Designing a Nanobody Against a Glutaredoxin

The target is a glutaredoxin from Candidatus Marinimicrobia, possibly one domain of a larger protein. The site spans a helix face, an adjacent strand edge and nearby loops, and it mixes hydrophobic and charged side chains.

The target sequence is: MKEGLKREQNTKIDVKLFVTNLCPQCVIAIDRIDRIARNNKQIDVEIVNVSNGSAGAQQFEKLTDTPYFLIQEKYVVPGTSSENYILNALKTAGAIV

The binder, a 125-residue nanobody, starts as: QVQLVETGGGLVQAGGSLRLSCAASGRDFNAYSMAWFRQAPGTEREFVALIIWDRITRYADSVKGRFVISRDNDKNMAYLQMNSLKSEDTAIYYCGATKRLRGGDYEDPGNFDYWGQGTQVTVSS

Predicted structure:
Amino acid sequence: MKEGLKREQNTKIDVKLFVTNLCPQCVIAIDRIDRIARNNKQIDVEIVNVSNGSAGAQQFEKLTDTPYFLIQEKYVVPGTSSENYILNALKTAGAIV
Amino acid sequence: QVQLVETGGGLVQAGGSLRLSCAASGRDFNAYSMAWFRQAPGTEREFVALIIWDRITRYADSVKGRFVISRDNDKNMAYLQMNSLKSEDTAIYYCGATKRLRGGDYEDPGNFDYWGQGTQVTVSS
């Protein structure tokens, strides 16, 4: 079909988490978003490595210091944010979609 | 895309150790989460271990404390060190890879996009 995935049209929240190698704060951010995603099946998380030489660094312009979340290709949230802050940002982005 | 090949399976006595390797080919290996699953005859494929990114690990309760997942991103390798092996660990072991944590249910094999062919581990008493 030319249309997007049917399950993604109404409920999917697309999240990219941008990370670099040797980054303790990135590990914390991954753990937090993994926990949120386990409890919220509509959240679809892609981890993007933007270290020098990675495919992610070639495909994406860095928007801010890593780690950071890009929610619905629009909303930028610092990866150092608390789990509650991240969860609320995701809920707000899902309501807008 | 990534292609995965498991090696290191074999016959081992109970209490012994074995190290499985998963060689990956293709671009951008370090962006994939890597997992091991296993399947014994008459059972469903079951989750064993997961490494998210380069150091966040998850294990099935049945293997905690005995198995260690690791990876070497420079060599495009993932590993499963299996210690204190039991006859219940007898199975075909598969490595899987994904860039996405869909709903966080990575114990479901359906969340993995790529699989190797598997390697047999047989633990004799």

Numbering is sequential along each chain rather than by an antibody scheme. All structures here are modeled, and every verdict on binding is a prediction drawn from the modeled interface, with nothing measured. Each variant carries substitutions in the binder and is compared with the parent sequence, the best design up to that point.

What happens with N30G/R100W? The variant underperforms in silico, and no reliable pose emerges. In the parent sequence, Asn30 of CDR1 only grazes the target, while Arg100 of CDR3 forms salt bridges with the target's Asp14, Asp44 and Glu46. Tryptophan cannot pair with those acids, which is the likelier cause, though the substitutions are not tested separately.

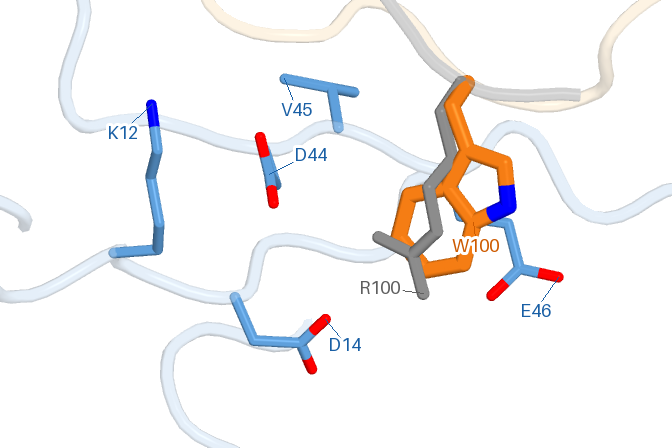
R100W is shown near target Asp14, Asp44 and Glu46, with the old side chain gray, the new one orange and target residues blue. The close-ups each come from a single predicted structure, whose polar contacts are dashed; only those that persist from model to model count as bonds in the text.

How does L101F fare in CDR3? It performs about the same in silico and is not kept. Leucine and phenylalanine both hydrogen bond to the target's Val45 backbone through their own main chain, an interaction that needs no particular side chain. Some contacts shift in CDR1 and CDR2, with no net benefit.

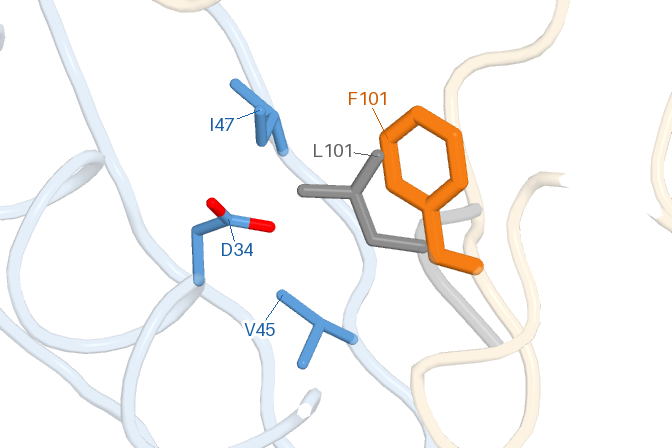
L101F is shown with target Asp34, Val45 and Ile47.

What about D54E/L101I? This pair outperforms the parent sequence in silico and replaces it. In CDR2, Asp54 has no lasting contact, whereas the longer Glu54 hydrogen bonds to the backbone of target Leu22. Ile101 keeps the bond to target Val45 and adds packing against target Asp34 and Ile47, plausibly because its branched side chain fits between helix and strand. Either substitution could be responsible.

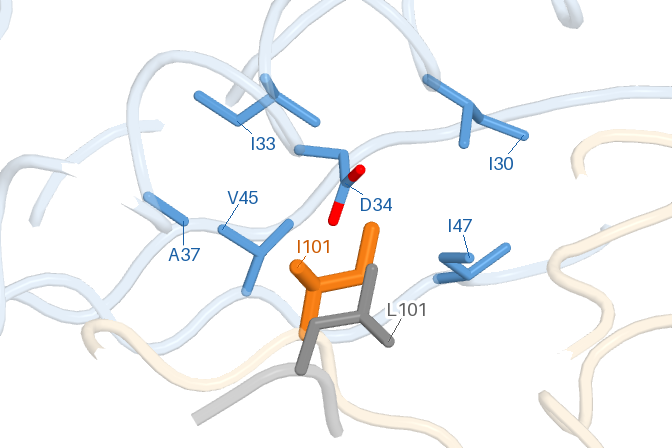
L101I is shown with target Asp34, Val45 and Ile47.

Where does I101A/G103D lead? It underperforms by a wide margin in silico, leaving no dependable pose. Alanine is probably too short to reproduce the packing of Ile101. Aspartate, meanwhile, replaces a CDR3 glycine whose backbone bonds to that of target Ile43, so both changes could be harmful.

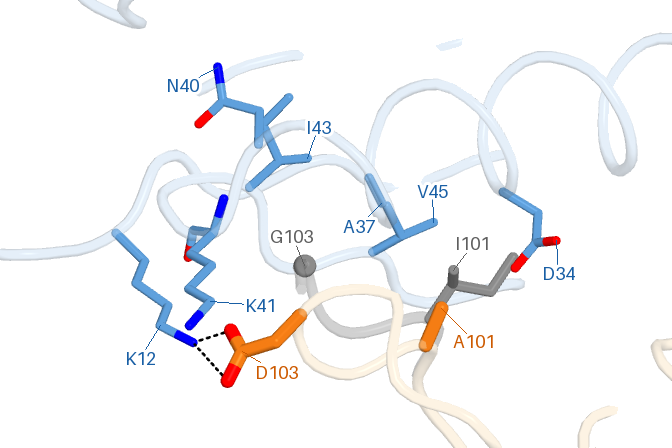
I101A/G103D is shown with target Asp34, Lys41, Ile43 and Val45.

And G103K on its own? It too underperforms heavily in silico, and the binder cannot be placed with confidence. Here the loss belongs to position 103 alone. Glycine fits tight spaces and allows unusual backbone angles, and the loop may need that freedom to reach target Ile43.

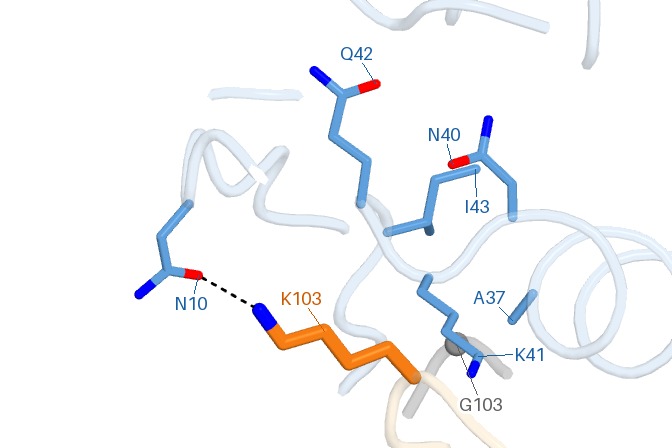
G103K is shown with target Asn40, Lys41 and Ile43.

What comes of I101L/Y106F in CDR3? The variant underperforms in silico. Leu101 retains the backbone bond to target Val45 but gives up the packing against target Asp34 and Ile47, while Phe106 rests on target Arg38 just as tyrosine does. That points toward position 101, without excluding a role for the missing hydroxyl.

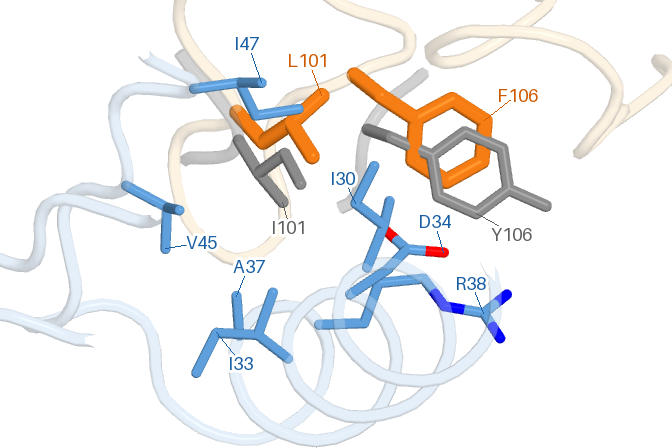
I101L/Y106F is shown with target Asp34, Arg38, Val45 and Ile47.

How does W53F/D105G compare? It outperforms strongly in silico and becomes the parent sequence. In CDR2, Trp53 spreads over target Val19, Thr20, Val27, Ile30, Ile47 and Asn49; Phe53 settles on Val19, Cys26, Val27 and Ile30. The smaller ring may suit this hydrophobic patch better. Position 105 in CDR3 has no stable contact in either form, but glycine could help the loop bend, so the credit cannot be assigned.

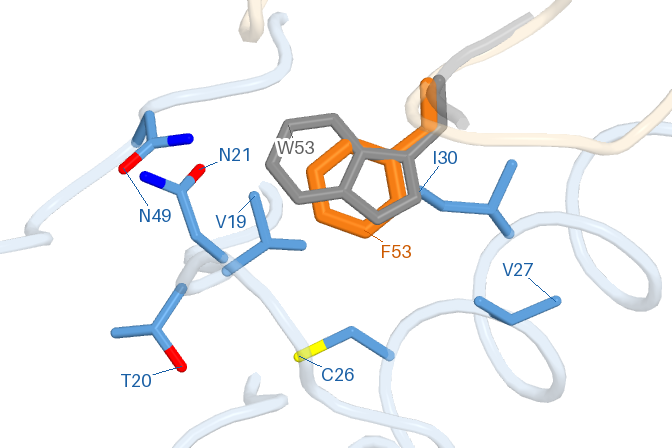
W53F is shown with target Val19, Cys26, Val27 and Ile30.

What does F53K/G105D do? In silico, it underperforms by a large margin. Of the ring's partners on the target, Lys53 keeps only Ile30, and the binder's Glu54 loses its bond to target Leu22. A charged side chain seems poorly suited to a nonpolar patch, although the restored Asp105, still without a steady partner, may contribute.

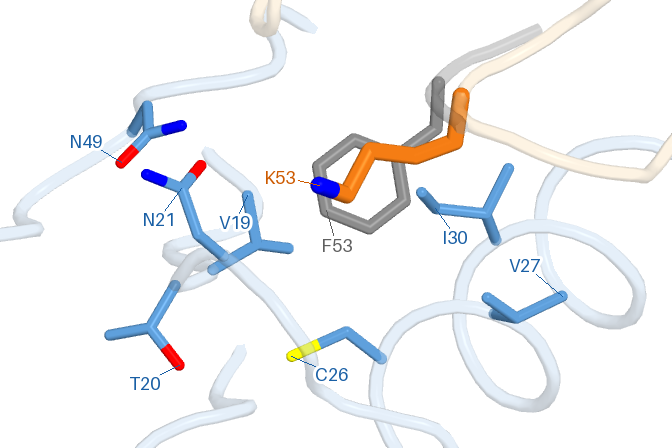
F53K is shown with target Val19, Cys26, Val27 and Ile30.

How about F53I/G104T? This variant underperforms in silico. Ile53 is hydrophobic, yet it also holds only target Ile30, suggesting that the ring's shape and reach matter. In CDR3, Thr104 skims target Lys41 much as glycine does, though it could also stiffen the loop.

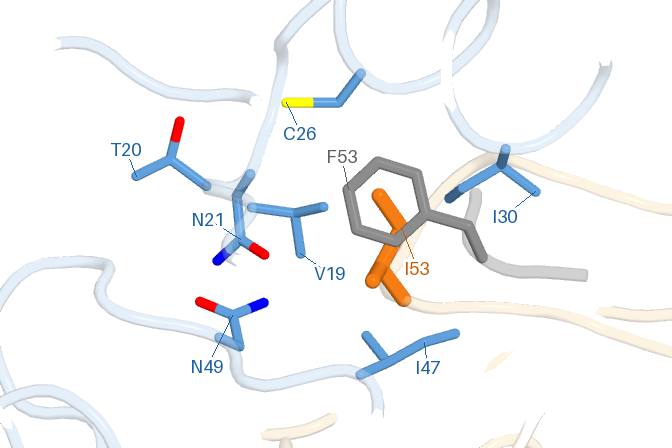
F53I is shown with target Val19, Cys26 and Ile30.

What is the effect of Y106P? The variant is roughly level in silico, so tyrosine stays. In this parent sequence Tyr106 only brushes target Asp34 and Arg38, and proline lies against Arg38. The aromatic ring appears dispensable in this setting.

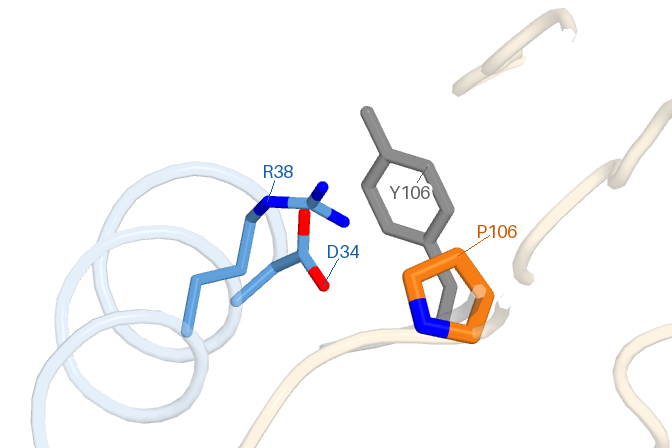
Y106P is shown with target Asp34 and Arg38.

What follows from I101L/G104L? It underperforms sharply in silico. Leu101 still meets target Asp34 and Val45 but loses Ile47, and Leu104 makes only glancing contact with target Arg38 and Lys41. The binder's Gly103 also loses its backbone bond to target Ile43, hinting that bulk next door distorts the loop.

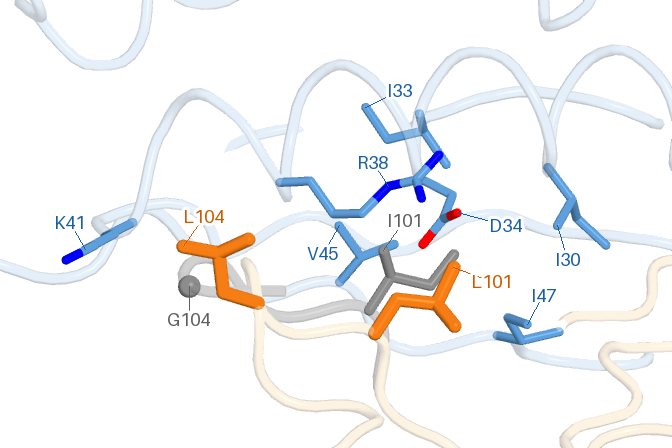
I101L/G104L is shown with target Asp34, Arg38, Lys41 and Ile47.

How does I56L perform in CDR2? It outperforms the parent sequence in silico and is carried forward. Isoleucine lies against target Val27, Ile30 and Asp31 on the helix, and leucine against just Ile30 and Asp31. The contacts do not explain the gain, but the substitution stands alone, so it earns the credit.

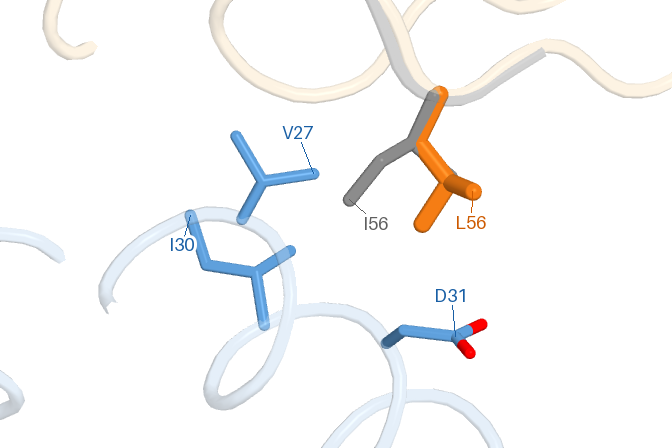
I56L is shown with target Val27, Ile30 and Asp31.

What happens with R27Y/F53I? The pair underperforms severely in silico. Arg27 of CDR1 touches target Ala55 and hydrogen bonds to target Gln58, while tyrosine finds no lasting partner. Ile53 trades the ring's packing on target Val19, Val27 and Ile30 for faint contacts, and neighboring binder residues both lose and gain partners. This again suggests a preference for phenylalanine, though both substitutions remove interactions.

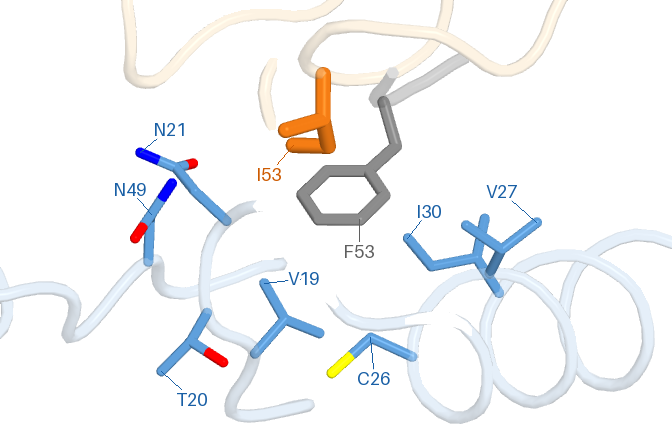
F53I is shown with target Val19, Asn21, Val27, Ile30 and Asn49.

And A31S/E107Y? It makes little difference in silico and is set aside. In CDR1, alanine grazes target Ile47 and Asn49, and serine only Asn49. Position 107 in CDR3 has no steady contact either way. Both seem peripheral to the interface.

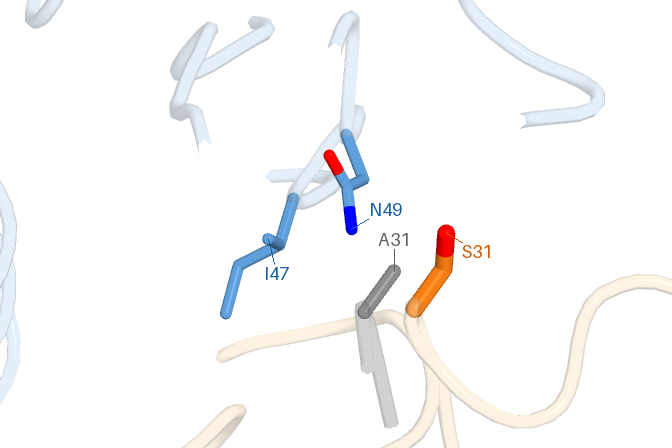
A31S is shown with target Ile47 and Asn49.

Where does S33L/R55L land? It outperforms in silico and takes over as the parent sequence. In CDR1, Leu33 reaches target Ile47, where serine has no stable contact. In CDR2, Arg55 lies against target Val27, whereas Leu55 nestles among Val19, Cys23, Cys26 and Val27. The pose shifts: the binder's Phe53 moves from target Ile30 toward Ile47 and Asn49, and its Arg27 and Glu54 lose their hydrogen bonds. Broader hydrophobic coverage plausibly outweighs those losses, though neither leucine is tested alone.

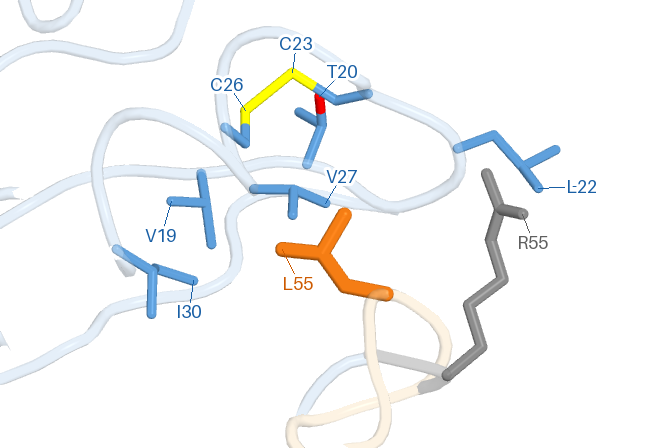
R55L is shown with target Val19, Cys23, Cys26 and Val27, the old binder laid onto the new pose.

What does L33I change? The result is essentially even in silico, and leucine remains. Isoleucine touches target Ile47 more lightly, while the binder's Leu55 picks up target Asn21. The exact branching at position 33 seems to matter little.

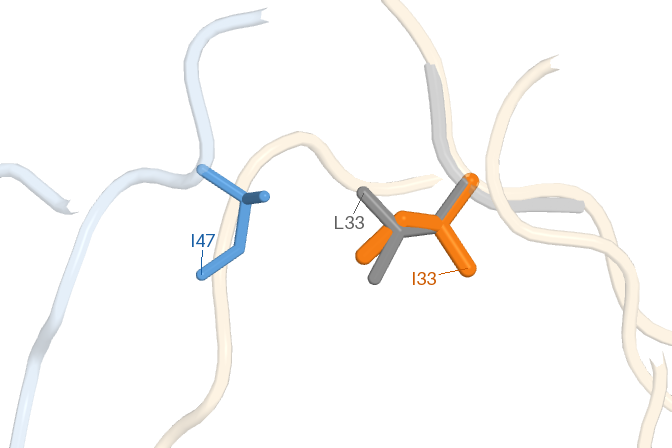
L33I is shown with target Ile47.

How does I101Y/G103V turn out? It underperforms greatly in silico. Tyr101 preserves the contacts with target Val45 and Ile47, but Val103 leans on target Asp34 and gives up the backbone bond to Ile43. The binder's Leu33 also loses target Ile47, and its Leu55 loses Cys26 and Val27. Given the result for lysine at 103, removing the glycine is the likelier cause, though tyrosine's bulk may add to it.

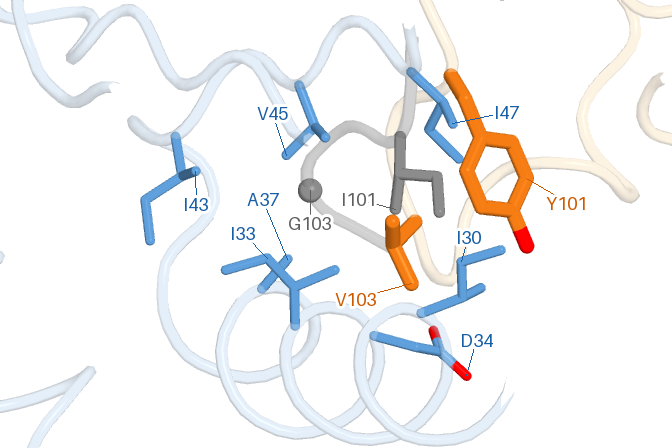
I101Y/G103V is shown with target Asp34, Ile43, Val45 and Ile47.

What about D28K in CDR1? It performs on a par with the parent sequence in silico and is not adopted. Aspartate hydrogen bonds to the backbone of target Ala57, while lysine rests against target Ala55. This loop contact apparently tolerates either charge.

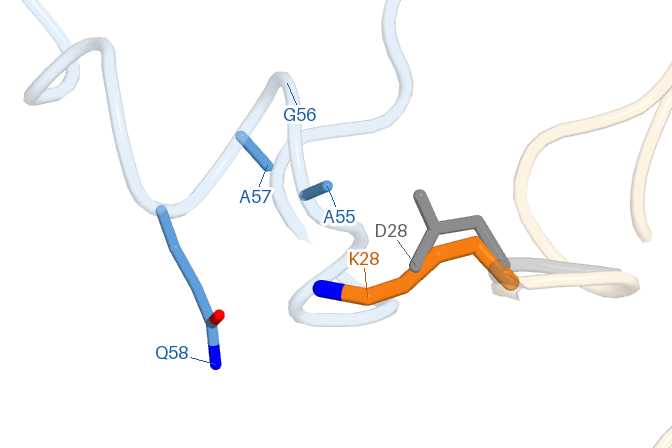
D28K is shown with target Ala55 and Ala57.

The best design overall carries S33L/W53F/D54E/R55L/I56L/L101I/D105G. It far outperforms the starting nanobody in silico, with a confidently modeled interface.

Its sequence is: QVQLVETGGGLVQAGGSLRLSCAASGRDFNAYLMAWFRQAPGTEREFVALIIFELLTRYADSVKGRFVISRDNDKNMAYLQMNSLKSEDTAIYYCGATKRIRGGGYEDPGNFDYWGQGTQVTVSS

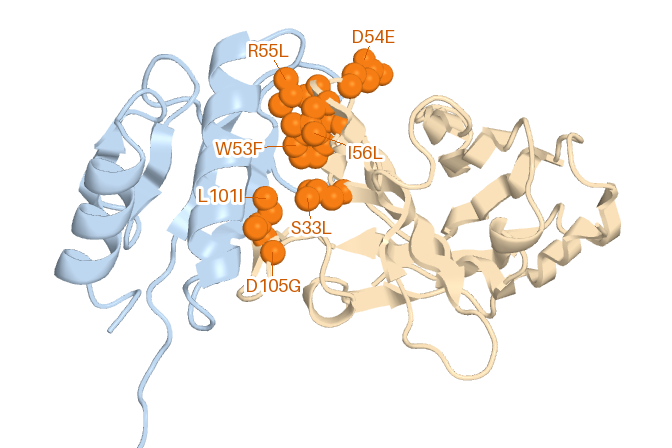
The final complex is shown with the target pale blue, the binder pale orange and the side chains that differ from the start as orange spheres.

So what does this target want? The predictions favor hydrophobic coverage of the target's Val19, Cys23, Cys26, Val27, Ile30 and Ile47. In the binder, that means phenylalanine at 53, leucine at 55 and 56, isoleucine at 52, and leucine or isoleucine at 33. Variants with lysine or isoleucine at 53 fare worse.

They also favor a CDR3 that runs along the target's strand edge, with binder Lys99, Ile101 and Gly103 making backbone bonds to target Ile47, Val45 and Ile43, respectively. Isoleucine at 101 adds side-chain packing. Glycine at 103 is the clearest requirement, and glycine is the safer choice at 104, which bonds to the backbone of target Ala37.

Around this core, the modeled interface pairs binder Arg100 and Arg102 with target Asp44, Arg100 also with Glu46, and binder Arg58 with target Asp31. Binder positions 28, 31, 106 and 107 look more forgiving. The predictions argue against stripping the charge from position 100, putting charge into the hydrophobic patch, or crowding the glycines of CDR3.